Working a nanobody onto a methyltransferase: problems with solutions

An arginine stands on a β-strand of the target, its positive charge exposed between neighbouring histidines and a second arginine. A binder that settles here has to answer that charge and also cover the flatter, partly aromatic surface around it. The target is a FkbM family methyltransferase from Azospirillaceae, and the binder is a nanobody, which reaches it mainly through its first and third binding loops (CDR1 and CDR3). Every structure and every outcome below is computed, not measured.

Target sequence: MRRRLKKFVERLAGVRILRDVPGGMSLGADLAQWLPKLDVKVVFDVGANTGQSARAFASDFPSATIHSFEPGKAIFDQLVANVGQHPRVRCHQIAFGSAAGEHDFVVHKVLSHLAKAGEAPSGHPVEKVRVALLSEFCRQHAIERIGFLKIDTEGHDLEVLRGADEMLRDGRIDLVQVEAGMNPRNELHVPMERFKSFLEERGYLLFGIYEQKHEWSGEPQLRRADLTFLSPRIWQSPEMRWR
Starting nanobody: QVQLVESGGGSVQAGGSLRLSCAASGNTISNYGMGWFRQAPGKEREGVAALYSGSGNTYYADSVKGRFTVSLDNAKNTVYLQMNSLKPEDTALYYCAASTSYIRSASDLLTFTDYWGQGTQVTVSA

In silico complex, binder last:
């Protein structure tokens, strides 16, 4: 009766009904299960776009200050309009990378990105934006630790990590999330192997894989996923663990 | 890189007026939160006034409210500080400051200034 009712409701609603959220479906649920004593005080939302993630982070991490970074002026103005008045969100018109200075930024809506070395002209507008090293930004503004670093920079995520190298080696970033390319034909994202190699060299270990997206046109292979890594401070600490 | 150059400082008698200018180069200042700080001899640097780009919001320290006005001229890429009814206590080195952050409060301005000018001296004699 109850099993038949559950299956009936699932078919009617086009969903599955679960008693618990399975591992790998929700980062928040997995953190609550495995790291219930982890208290995230600072979130870096790199590539914040118009602030959808920043709003979610403010809800998911109620003790955190959310620093949202978006270098493009028009997009940044939308970010400020959407979340700039939130008491725990700070908006910054800065890109992060491995070399500080002014760099070309291609303006293409959600595909906006820092111009890559040797990139052919796209026909889209280009603006100069400030690029900083993440570790230097934190030093300048007395930010000693980051609880959660989310990076979504449309193919520049590894350069962001390179600019954070000092803090990564010191274990001052507790969680790192990157958007990774999951097959060799995905030319838009950095391959997962490069993130894994870079972060494991610094003592970080993979915690989970989220937001799995298959290829376009119904192809069955994975195109991209979000990879979340733990610092040595977290995975080596018995007091952070469940039980 | 943004460079900030202050001008308009000088000596004036109490009750007088001065207008400080801060010309920016390298990027459009409408992209930044802009502010003025001052430092008197033997004292810590303090925030004086700020202008938040895009919103029009302003901040003034209590000691200067009603006497000082901050404004922006986008065409000249210049921020101004109009200082009226000057007092000897206003004597200080005045700095222009710019932030690539959205500045909503005095603590934001103090925390997130990215670029500083060289300073311009204001001296108010009794």
């Amino acid at each position: 009766m109850r099993r038949r009712l559950k299956k009936f409701v699932e078919r009617l609603a086009g969903v599955r009904i679960l008693r618990d959220v399975p591992g790998g479906m929700s980062l928040g649920a997995d953190l609550a299960q495995w790291l219930p004593k982890l208290d995230v005080k600072v979130v870096f939302d790199v590539g914040a776009n118009t602030g959808q993630s920043a709003r979610a982070f403010a809800s998911d991490f109620p003790s955190a200050t959310i620093h949202s970074f978006e270098p493009g002026k028009a997009i940044f103005d939308q970010l400020v309009a959407n979340v700039g008045q939130h008491p725990r969100v700070r908006c910054h018109q800065i890109a992060f990378g491995s070399a500080a200075g002014e760099h070309d930024f291609v303006v293409h809506k959600v595909l906006s990105h820092l111009a890559k070395a040797g990139e052919a002209p796209s026909g889209h507008p280009v603006e100069k934006v400030r690029v900083a090293l993440l570790s230097e930004f934190c030093r300048q503004h007395a930010i000693e630790r980051i609880g959660f670093l989310k990076i979504d920079t449309e193919g520049h995520d590894l350069e962001v990590l390179r600019g954070a190298d000092e803090m990564l080696r010191d274990g001052r970033i507790d969680l790192v999330q990157v958007e990774a390319g999951m097959n060799p034909r995905n030319e838009l994202h950095v391959p997962m192997e490069r993130f894994k190699s870079f972060l494991e060299e610094r003592g970080y270990l993979l915690f989970g894989i989220y937001e799995q997206k298959h290829e376009w046109s119904g192809e069955p292979q994975l195109r991209r996923a979000d990879l979340t890594f733990l610092s040595p401070r977290i995975w080596q600490s018995p007091e952070m663990r469940w039980r | 890189q943004v460079q900030l150059v202050e001008s308009g400082g000088g000596s004036v008698q109490a009750g007088g007026s001065l207008r400080l200018s801060c010309a920016a180069s390298g990027n459009t200042i409408s992209n930044y939160g802009m502010g003025w700080f001052r430092q008197a001899p033997g004292k810590e640097r303090e925030g004086v006034a700020a202008l938040y780009s895009g919103s029009g919001n302003t901040y003034y320290a209590d000691s200067v409210k009603g006497r000082f006005t901050v404004s922006l001229d986008n065409a000249k890429n210049t921020v101004y500080l109009q200082m009226n009814s000057l007092k000897p206590e206003d004597t200080a080195l005045y700095y222009c400051a710019a932030s690539t952050s959205y500045i909503r409060s005095a603590s934001d301005l103090l925390t997130f200034t990215d670029y500083w000018g060289q300073g311009t001296q204001v001296t108010v004699s009794a």

Residues are numbered sequentially along each chain as shown. The arginine is the target's Arg90. In the starting design, the binder's Asp108 forms a salt bridge with it, Tyr102 and Arg104 reach the neighbouring loop at Gly84 to His86, and Phe112 lies against His67, His92 and His141. Each problem edits the best design so far.

Problem 1. Ile29, in the binder's CDR1, has no steady contact with the target. The edit is Ile29 to Phe. Is this variant predicted to bind the target more strongly?

Solution. Yes, it is predicted to bind more strongly, and Phe29 is carried forward. Yet Phe29 only grazes the target's Gln93, and Arg104 loses a hydrogen bond to the backbone of Val89. The contacts don't explain the gain.

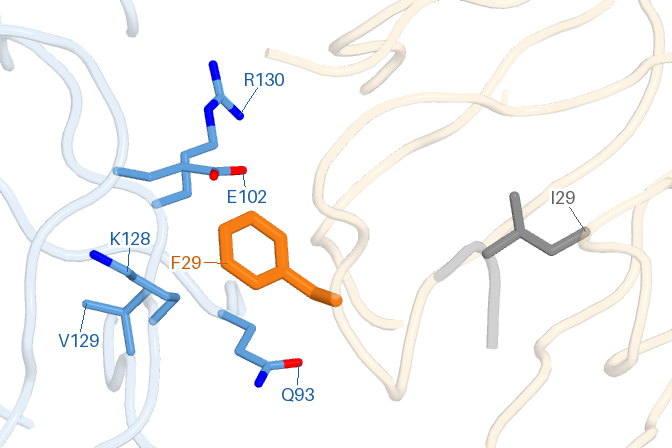
Ile29 to Phe, with the old side chain gray, the new one orange and target residues including Gln93 and Arg130 blue; the old binder is laid onto the new pose. The close-ups each come from a single predicted structure, whose polar contacts are dashed; some don't hold up in repeat predictions, and the text doesn't count them.

Problem 2. Two CDR3 edits come together: Phe112 to Ile and Tyr115 to Leu. Phe112 lies against the target's His67, His92 and His141, while Tyr115 lightly touches Arg130. Is the double variant worse at binding than the best design so far?

Solution. Yes, it is predicted to be worse, and neither edit is kept. Ile112 holds only His141, and Leu115 touches Arg130 as lightly as before. Thr111 loses its backbone hydrogen bond to His141, and Arg104 exchanges the backbone of Gly84 for that of Val89. A likely reason is that isoleucine, smaller and not aromatic, covers less of the histidine cluster, though the pair can't be separated.

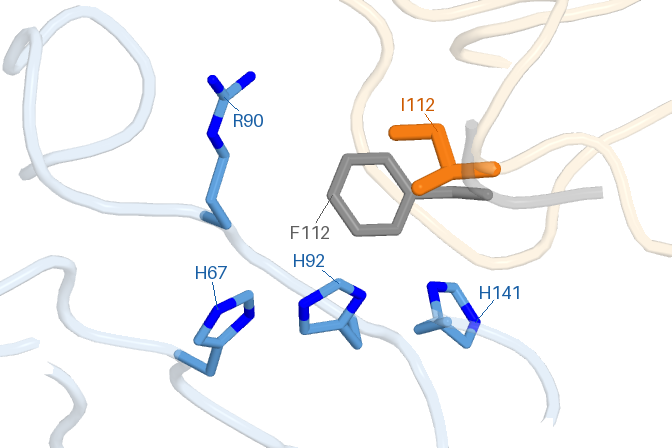
Phe112 to Ile, with the target's His67, Arg90, His92 and His141.

Problem 3. Evaluate Asn31 to Arg with Arg104 to Glu: better binder, worse binder, or equivalent? In CDR1, Asn31 hydrogen-bonds to the target's Asp77. In CDR3, Arg104 hydrogen-bonds to the backbone of Gly84 and His86, despite lying close to the like-charged Arg90.

Solution. Much the worse binder, by prediction; the best design so far stands. The model finds no placement it can trust, so there are no new contacts to read. Glutamate would seem to suit Arg90, but it is shorter than arginine and oppositely charged, and probably can't replace the bonds to the loop backbone. The share due to Arg31 is unknown.

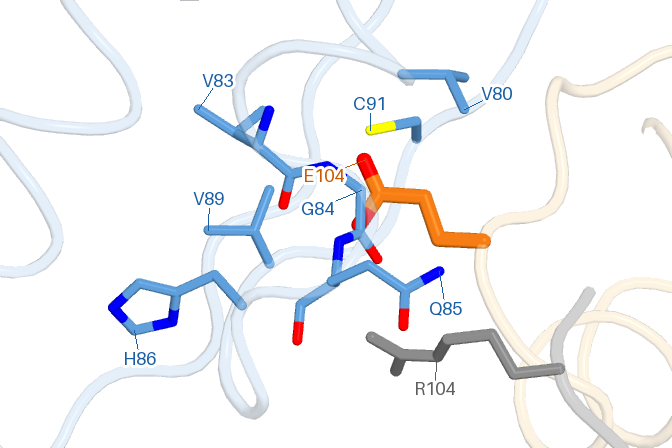
Arg104 to Glu, the variant laid onto the earlier design's pose, with target residues including Gly84, Gln85 and His86.

Problem 4. The edits are Phe29 to Val and Tyr102 to Arg. Phe29 just reaches Gln93. Tyr102, in CDR3, rests on Val80 and Gly84, hydrogen-bonds to Gln85, and makes backbone hydrogen bonds to Arg90 and Cys91. Does this variant appear to bind the target more strongly?

Solution. No, it is predicted to bind far more weakly, and both edits are dropped. Again no reliable pose emerges. Arginine has no aromatic ring to lay on Val80 and Gly84, and it brings positive charge near Arg90, which may be why. The result can't be pinned on either edit alone.

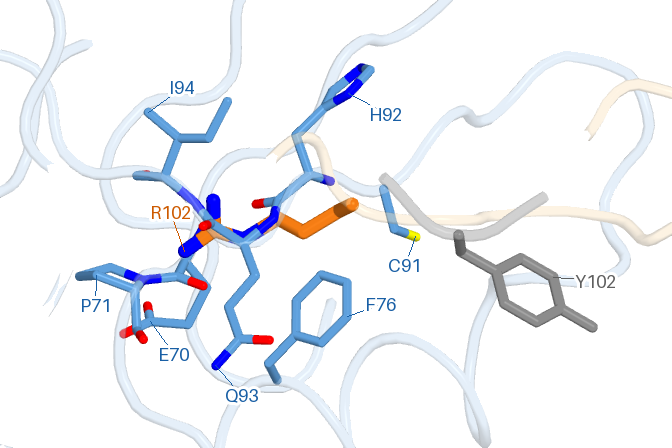
Tyr102 to Arg, the variant laid onto the earlier design's pose, with target residues including Phe76, Cys91 and His92.

Problem 5. Two conservative CDR3 edits are made: Thr100 to Ser and Asp108 to Glu. Thr100 pairs backbone to backbone with Gln93, lies against it, and hydrogen-bonds to Arg130. Asp108 holds its salt bridge with Arg90. Is the variant worse than the best design so far?

Solution. No, it is predicted to be better, and both edits are carried forward. Ser100 keeps the backbone pairing but now rests on Ile94 and gives up the bond to Arg130. Glu108 keeps the salt bridge, as its unchanged charge would suggest. Nothing in these contacts accounts for the improvement.

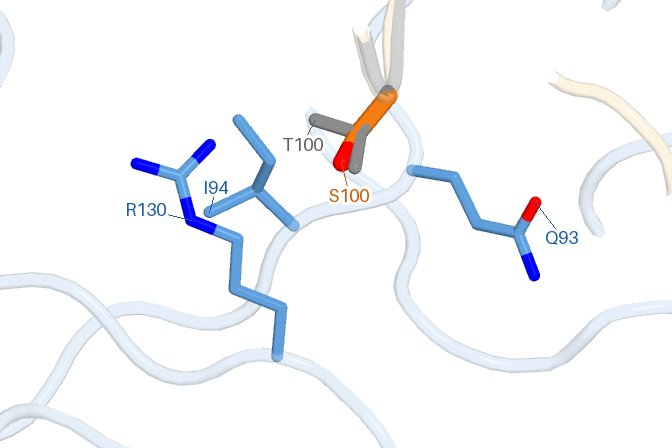
Thr100 to Ser, with the target's Gln93, Ile94 and Arg130.

Problem 6. Evaluate Gly54 to Ser: better binder, worse binder, or equivalent? Gly54 sits in CDR2 and has no steady contact with the target.

Solution. A worse binder, by prediction, so Gly54 stays. Ser54 does gain contacts: a backbone hydrogen bond to Lys73 and packing against Phe76. Tyr32 and Tyr115 also come to rest on Arg130. But Asn31 trades Asp77 for the backbone of Lys128, and Thr113 loses its backbone hydrogen bond to Gln140. Perhaps the larger residue disturbs a fit that glycine allows.

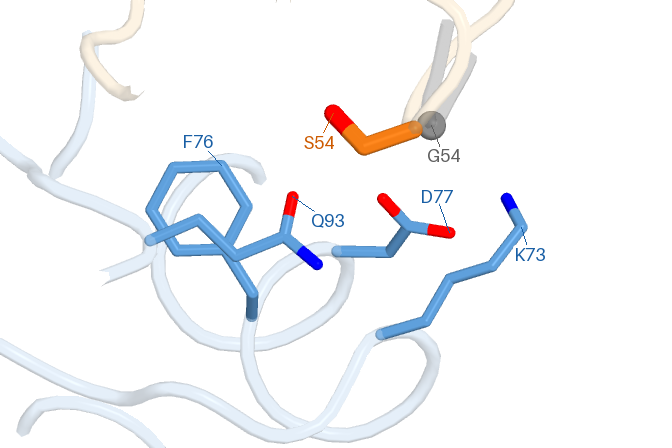
Gly54 to Ser, the old binder laid onto the new pose, with the target's Lys73, Phe76, Asp77 and Gln93.

Problem 7. The edits are Asn31 to Ile and Phe112 to Trp. Asn31 hydrogen-bonds to Asp77; Phe112 touches His67, Arg90, His92 and His141. Is this variant predicted to bind more strongly?

Solution. No, it is predicted to bind more weakly, and neither edit is kept. Trp112 leaves Arg90 but adds Phe137 and Ile143 to the three histidines. Ile31 touches nothing steadily. Tyr32 takes up Phe76 and Asp77, Glu108 also lies against Arg90, and Thr113 loses Gln140. Nonpolar isoleucine can't replace asparagine's hydrogen bond, which may outweigh what tryptophan gains.

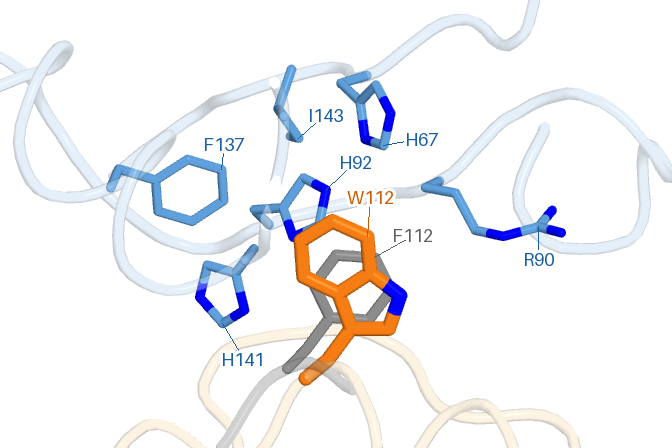
Phe112 to Trp, with target residues including His67, His92, Phe137 and His141.

Problem 8. Tyr52 to His, in CDR2, is joined by Tyr115 to Leu, in CDR3. Tyr52 skims Phe76, and Tyr115 skims Arg130. Is the variant worse at binding than the best design so far?

Solution. Yes, the prediction makes it worse, and both tyrosines remain. His52 and Leu115 each lose even that light touch. Both replacements are smaller than tyrosine, which may matter at the rim, but such faint contacts explain little.

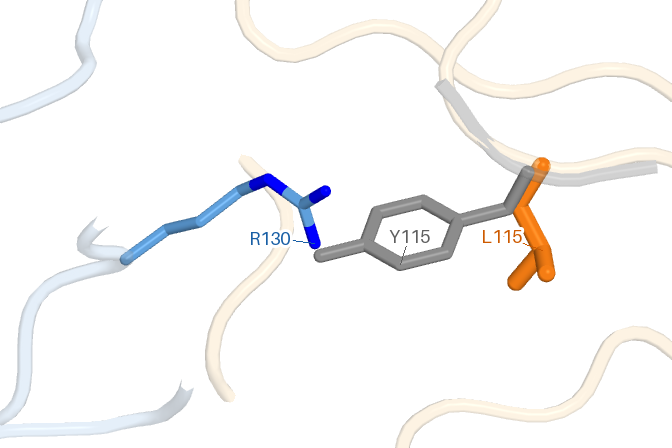
Tyr115 to Leu, with the target's Arg130.

Problem 9. Evaluate Ser101 to Pro: better binder, worse binder, or equivalent? Ser101, in CDR3, hydrogen-bonds to the target's His92 and lies against it.

Solution. A far worse binder, by prediction, and Ser101 is retained. The modelled complex has no dependable pose. This edit stands alone, so the loss belongs to it. Proline has no hydroxyl to hydrogen-bond with and is more rigid, so it probably suits this tightly placed loop poorly.

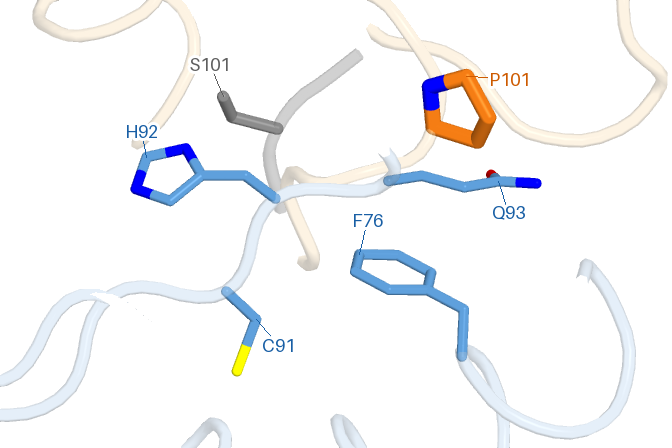
Ser101 to Pro, the variant laid onto the earlier design's pose, with the target's Phe76, Cys91, His92 and Gln93.

Problem 10. The CDR3 edits are Ser100 to Leu and Asp114 to His. Ser100 pairs with the backbone of Gln93 and rests on Ile94. Asp114 forms a salt bridge with Arg130 and hydrogen-bonds to His141. Is this variant predicted to bind more strongly?

Solution. No, it appears comparable in the prediction, and the best design so far is left unchanged. Leu100 keeps the backbone pairing and covers both Ile94 and Arg130. His114 gives up the salt bridge, keeps His141 and meets Ile94. Phe112 leaves Arg90, and Thr113 loses Gln140. Added nonpolar surface may offset the lost charge pairing.

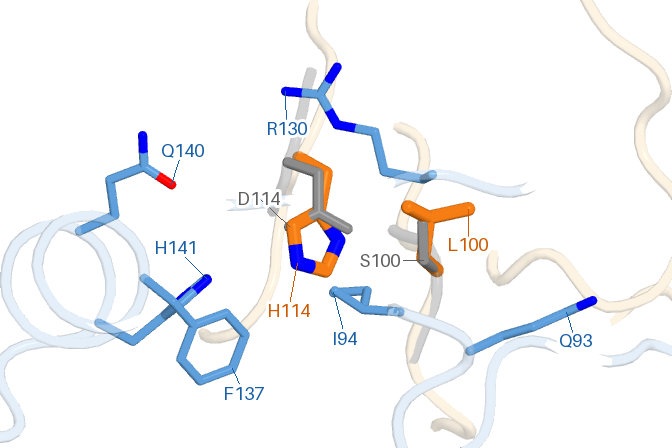
Ser100 to Leu and Asp114 to His, with target residues including Ile94, Arg130 and His141.

Problem 11. Ser53 to Thr, in CDR2, comes with Phe112 to Trp. Ser53 has no steady contact; Phe112 touches His67, Arg90, His92 and His141. Is the variant worse than the best design so far?

Solution. No, it is predicted to be better, and both edits are carried forward. Trp112 covers His67, His92, Phe137 and His141, without Arg90. Thr53 still touches nothing steadily. In CDR1, Ser30 now meets Lys73, while Asn31 hydrogen-bonds to the backbone of Lys73 and rests on Phe76. Tryptophan's larger aromatic surface plausibly helps, though Thr53 can't be excluded.

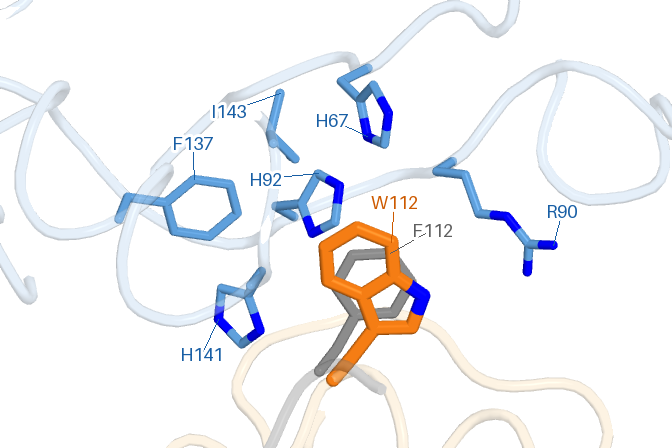
Phe112 to Trp, with target residues including His67, His92, Phe137 and His141.

Problem 12. Evaluate Gly33 to Ala with Thr111 to Ile: better binder, worse binder, or equivalent? Gly33, in CDR1, makes no steady contact. Thr111, in CDR3, hydrogen-bonds to His141 through its backbone.

Solution. A worse binder, by prediction, and neither edit is kept. Ala33 still makes no contact, and Ile111 preserves the backbone bond. The contacts give no reason for the loss.

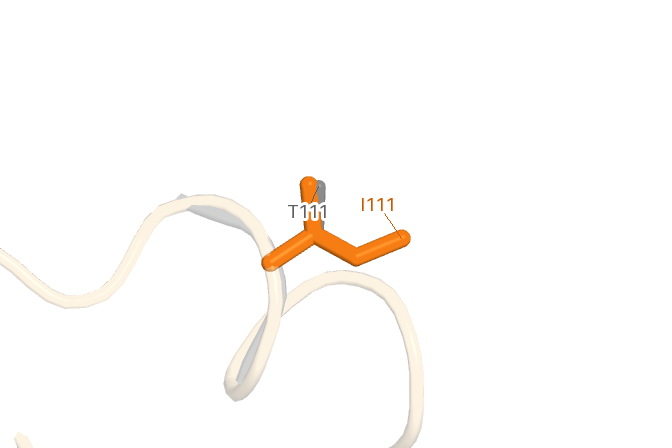
Thr111 to Ile; no target residue is close enough to be drawn.

Problem 13. Arg104 to Glu is now made alone. Arg104 hydrogen-bonds to the backbone of Gly84 and His86, with Arg90 close by. Is this variant predicted to bind more strongly?

Solution. No, it is predicted to bind far more weakly, and Arg104 stays. Glu104 merely brushes Gly84 and Gln85. Asn31 also leaves Phe76, and Thr113 loses Gln140. The loss now belongs to this edit: relief from like charge at Arg90 seems not to repay the lost backbone bonds.

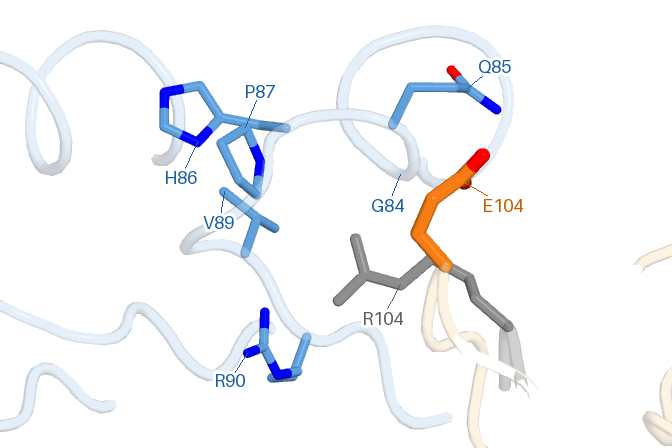
Arg104 to Glu, with target residues including Gly84, Gln85, His86 and Arg90.

Problem 14. The edits are Asn31 to Thr and Thr111 to Ile. Asn31 hydrogen-bonds to the backbone of Lys73 and rests on Phe76; Thr111 keeps its backbone bond to His141. Is the variant worse than the best design so far?

Solution. Yes, it is predicted to be far worse, and both edits are discarded. Thr31 has no steady contact, while Ile111 keeps the backbone bond. Tyr32 moves onto Phe76 and Tyr115 onto Arg130, but Ser30 leaves Lys73. Threonine lacks asparagine's amide group, a likely part of the loss.

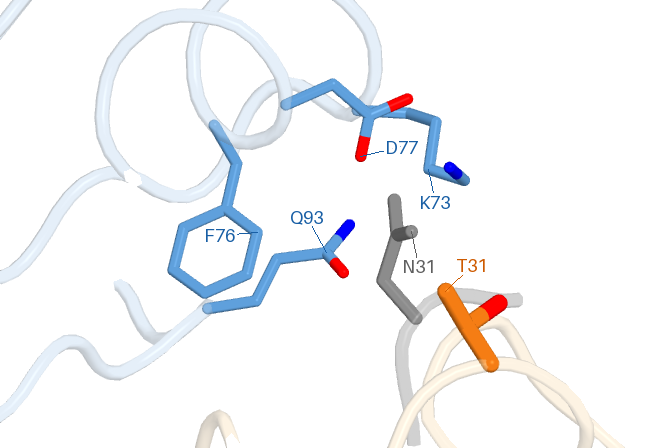
Asn31 to Thr, with the target's Lys73, Phe76, Asp77 and Gln93.

Problem 15. Evaluate Asn31 to Ile with Gly54 to Ser: better binder, worse binder, or equivalent? Asn31 holds the backbone of Lys73 and rests on Phe76; Gly54 touches nothing steadily.

Solution. A far worse binder, by prediction, and neither edit is adopted. Ile31 makes no steady contact. Ser54 hydrogen-bonds to Asp77, and Phe29 moves against Glu102, Lys128 and Val129. Ser30 loses Lys73, and Thr113 loses Gln140. The new contacts apparently don't compensate for losing asparagine's polar one.

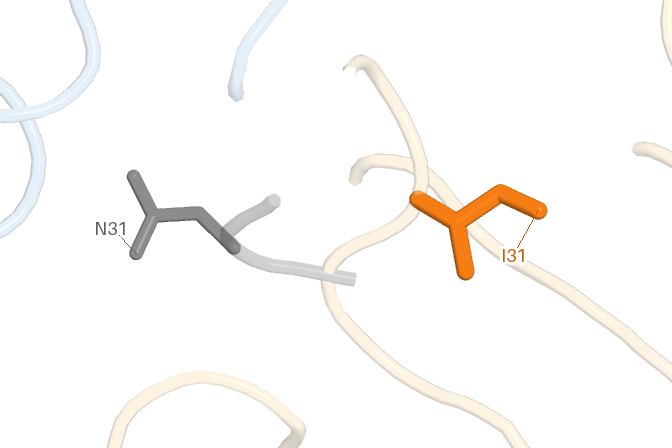
Asn31 to Ile, the old binder laid onto the new pose; no target residue is close enough to be drawn.

The best design overall is the one from Problem 11, carrying Ile29 to Phe, Ser53 to Thr, Thr100 to Ser, Asp108 to Glu and Phe112 to Trp. It is predicted to bind far more strongly than the starting design.

Final nanobody: QVQLVESGGGSVQAGGSLRLSCAASGNTFSNYGMGWFRQAPGKEREGVAALYTGSGNTYYADSVKGRFTVSLDNAKNTVYLQMNSLKPEDTALYYCAASSSYIRSASELLTWTDYWGQGTQVTVSA

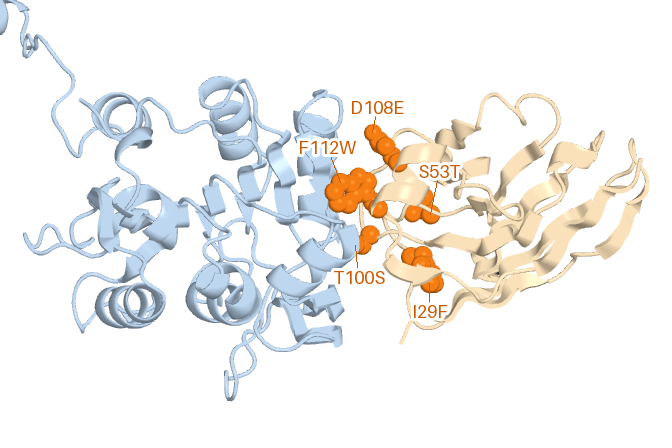
The whole final complex, target pale blue and binder pale orange, with the side chains that differ from the start as orange spheres.

What does this target want from a binder? The predictions favor a CDR3 that carries most of the interface. At 104 they favor arginine, long enough to hold the backbone of Gly84 and His86; glutamate fails there even alone. At 101 they favor serine beside His92, and proline is to be avoided. At 102, tyrosine suits Val80, Gly84 and Gln85, though arginine was tried only alongside another edit. At 108, an acid answers Arg90. At 112, a broad aromatic suits the histidines and Phe137: tryptophan appears in both a losing and a winning pair, isoleucine only in a losing one.

Position 100 tolerates change while its backbone pairs with Gln93, and the acid at 114 may be replaceable, since losing its salt bridge in a double edit cost nothing overall. In CDR1, asparagine at 31 looks valuable: arginine, isoleucine and threonine all accompany losses, though never alone. Phenylalanine at 29 helps for reasons the contacts don't show. In CDR2, glycine at 54 is best left alone, because serine gains contacts there and still loses. New contacts, then, are no guarantee of a stronger predicted binder.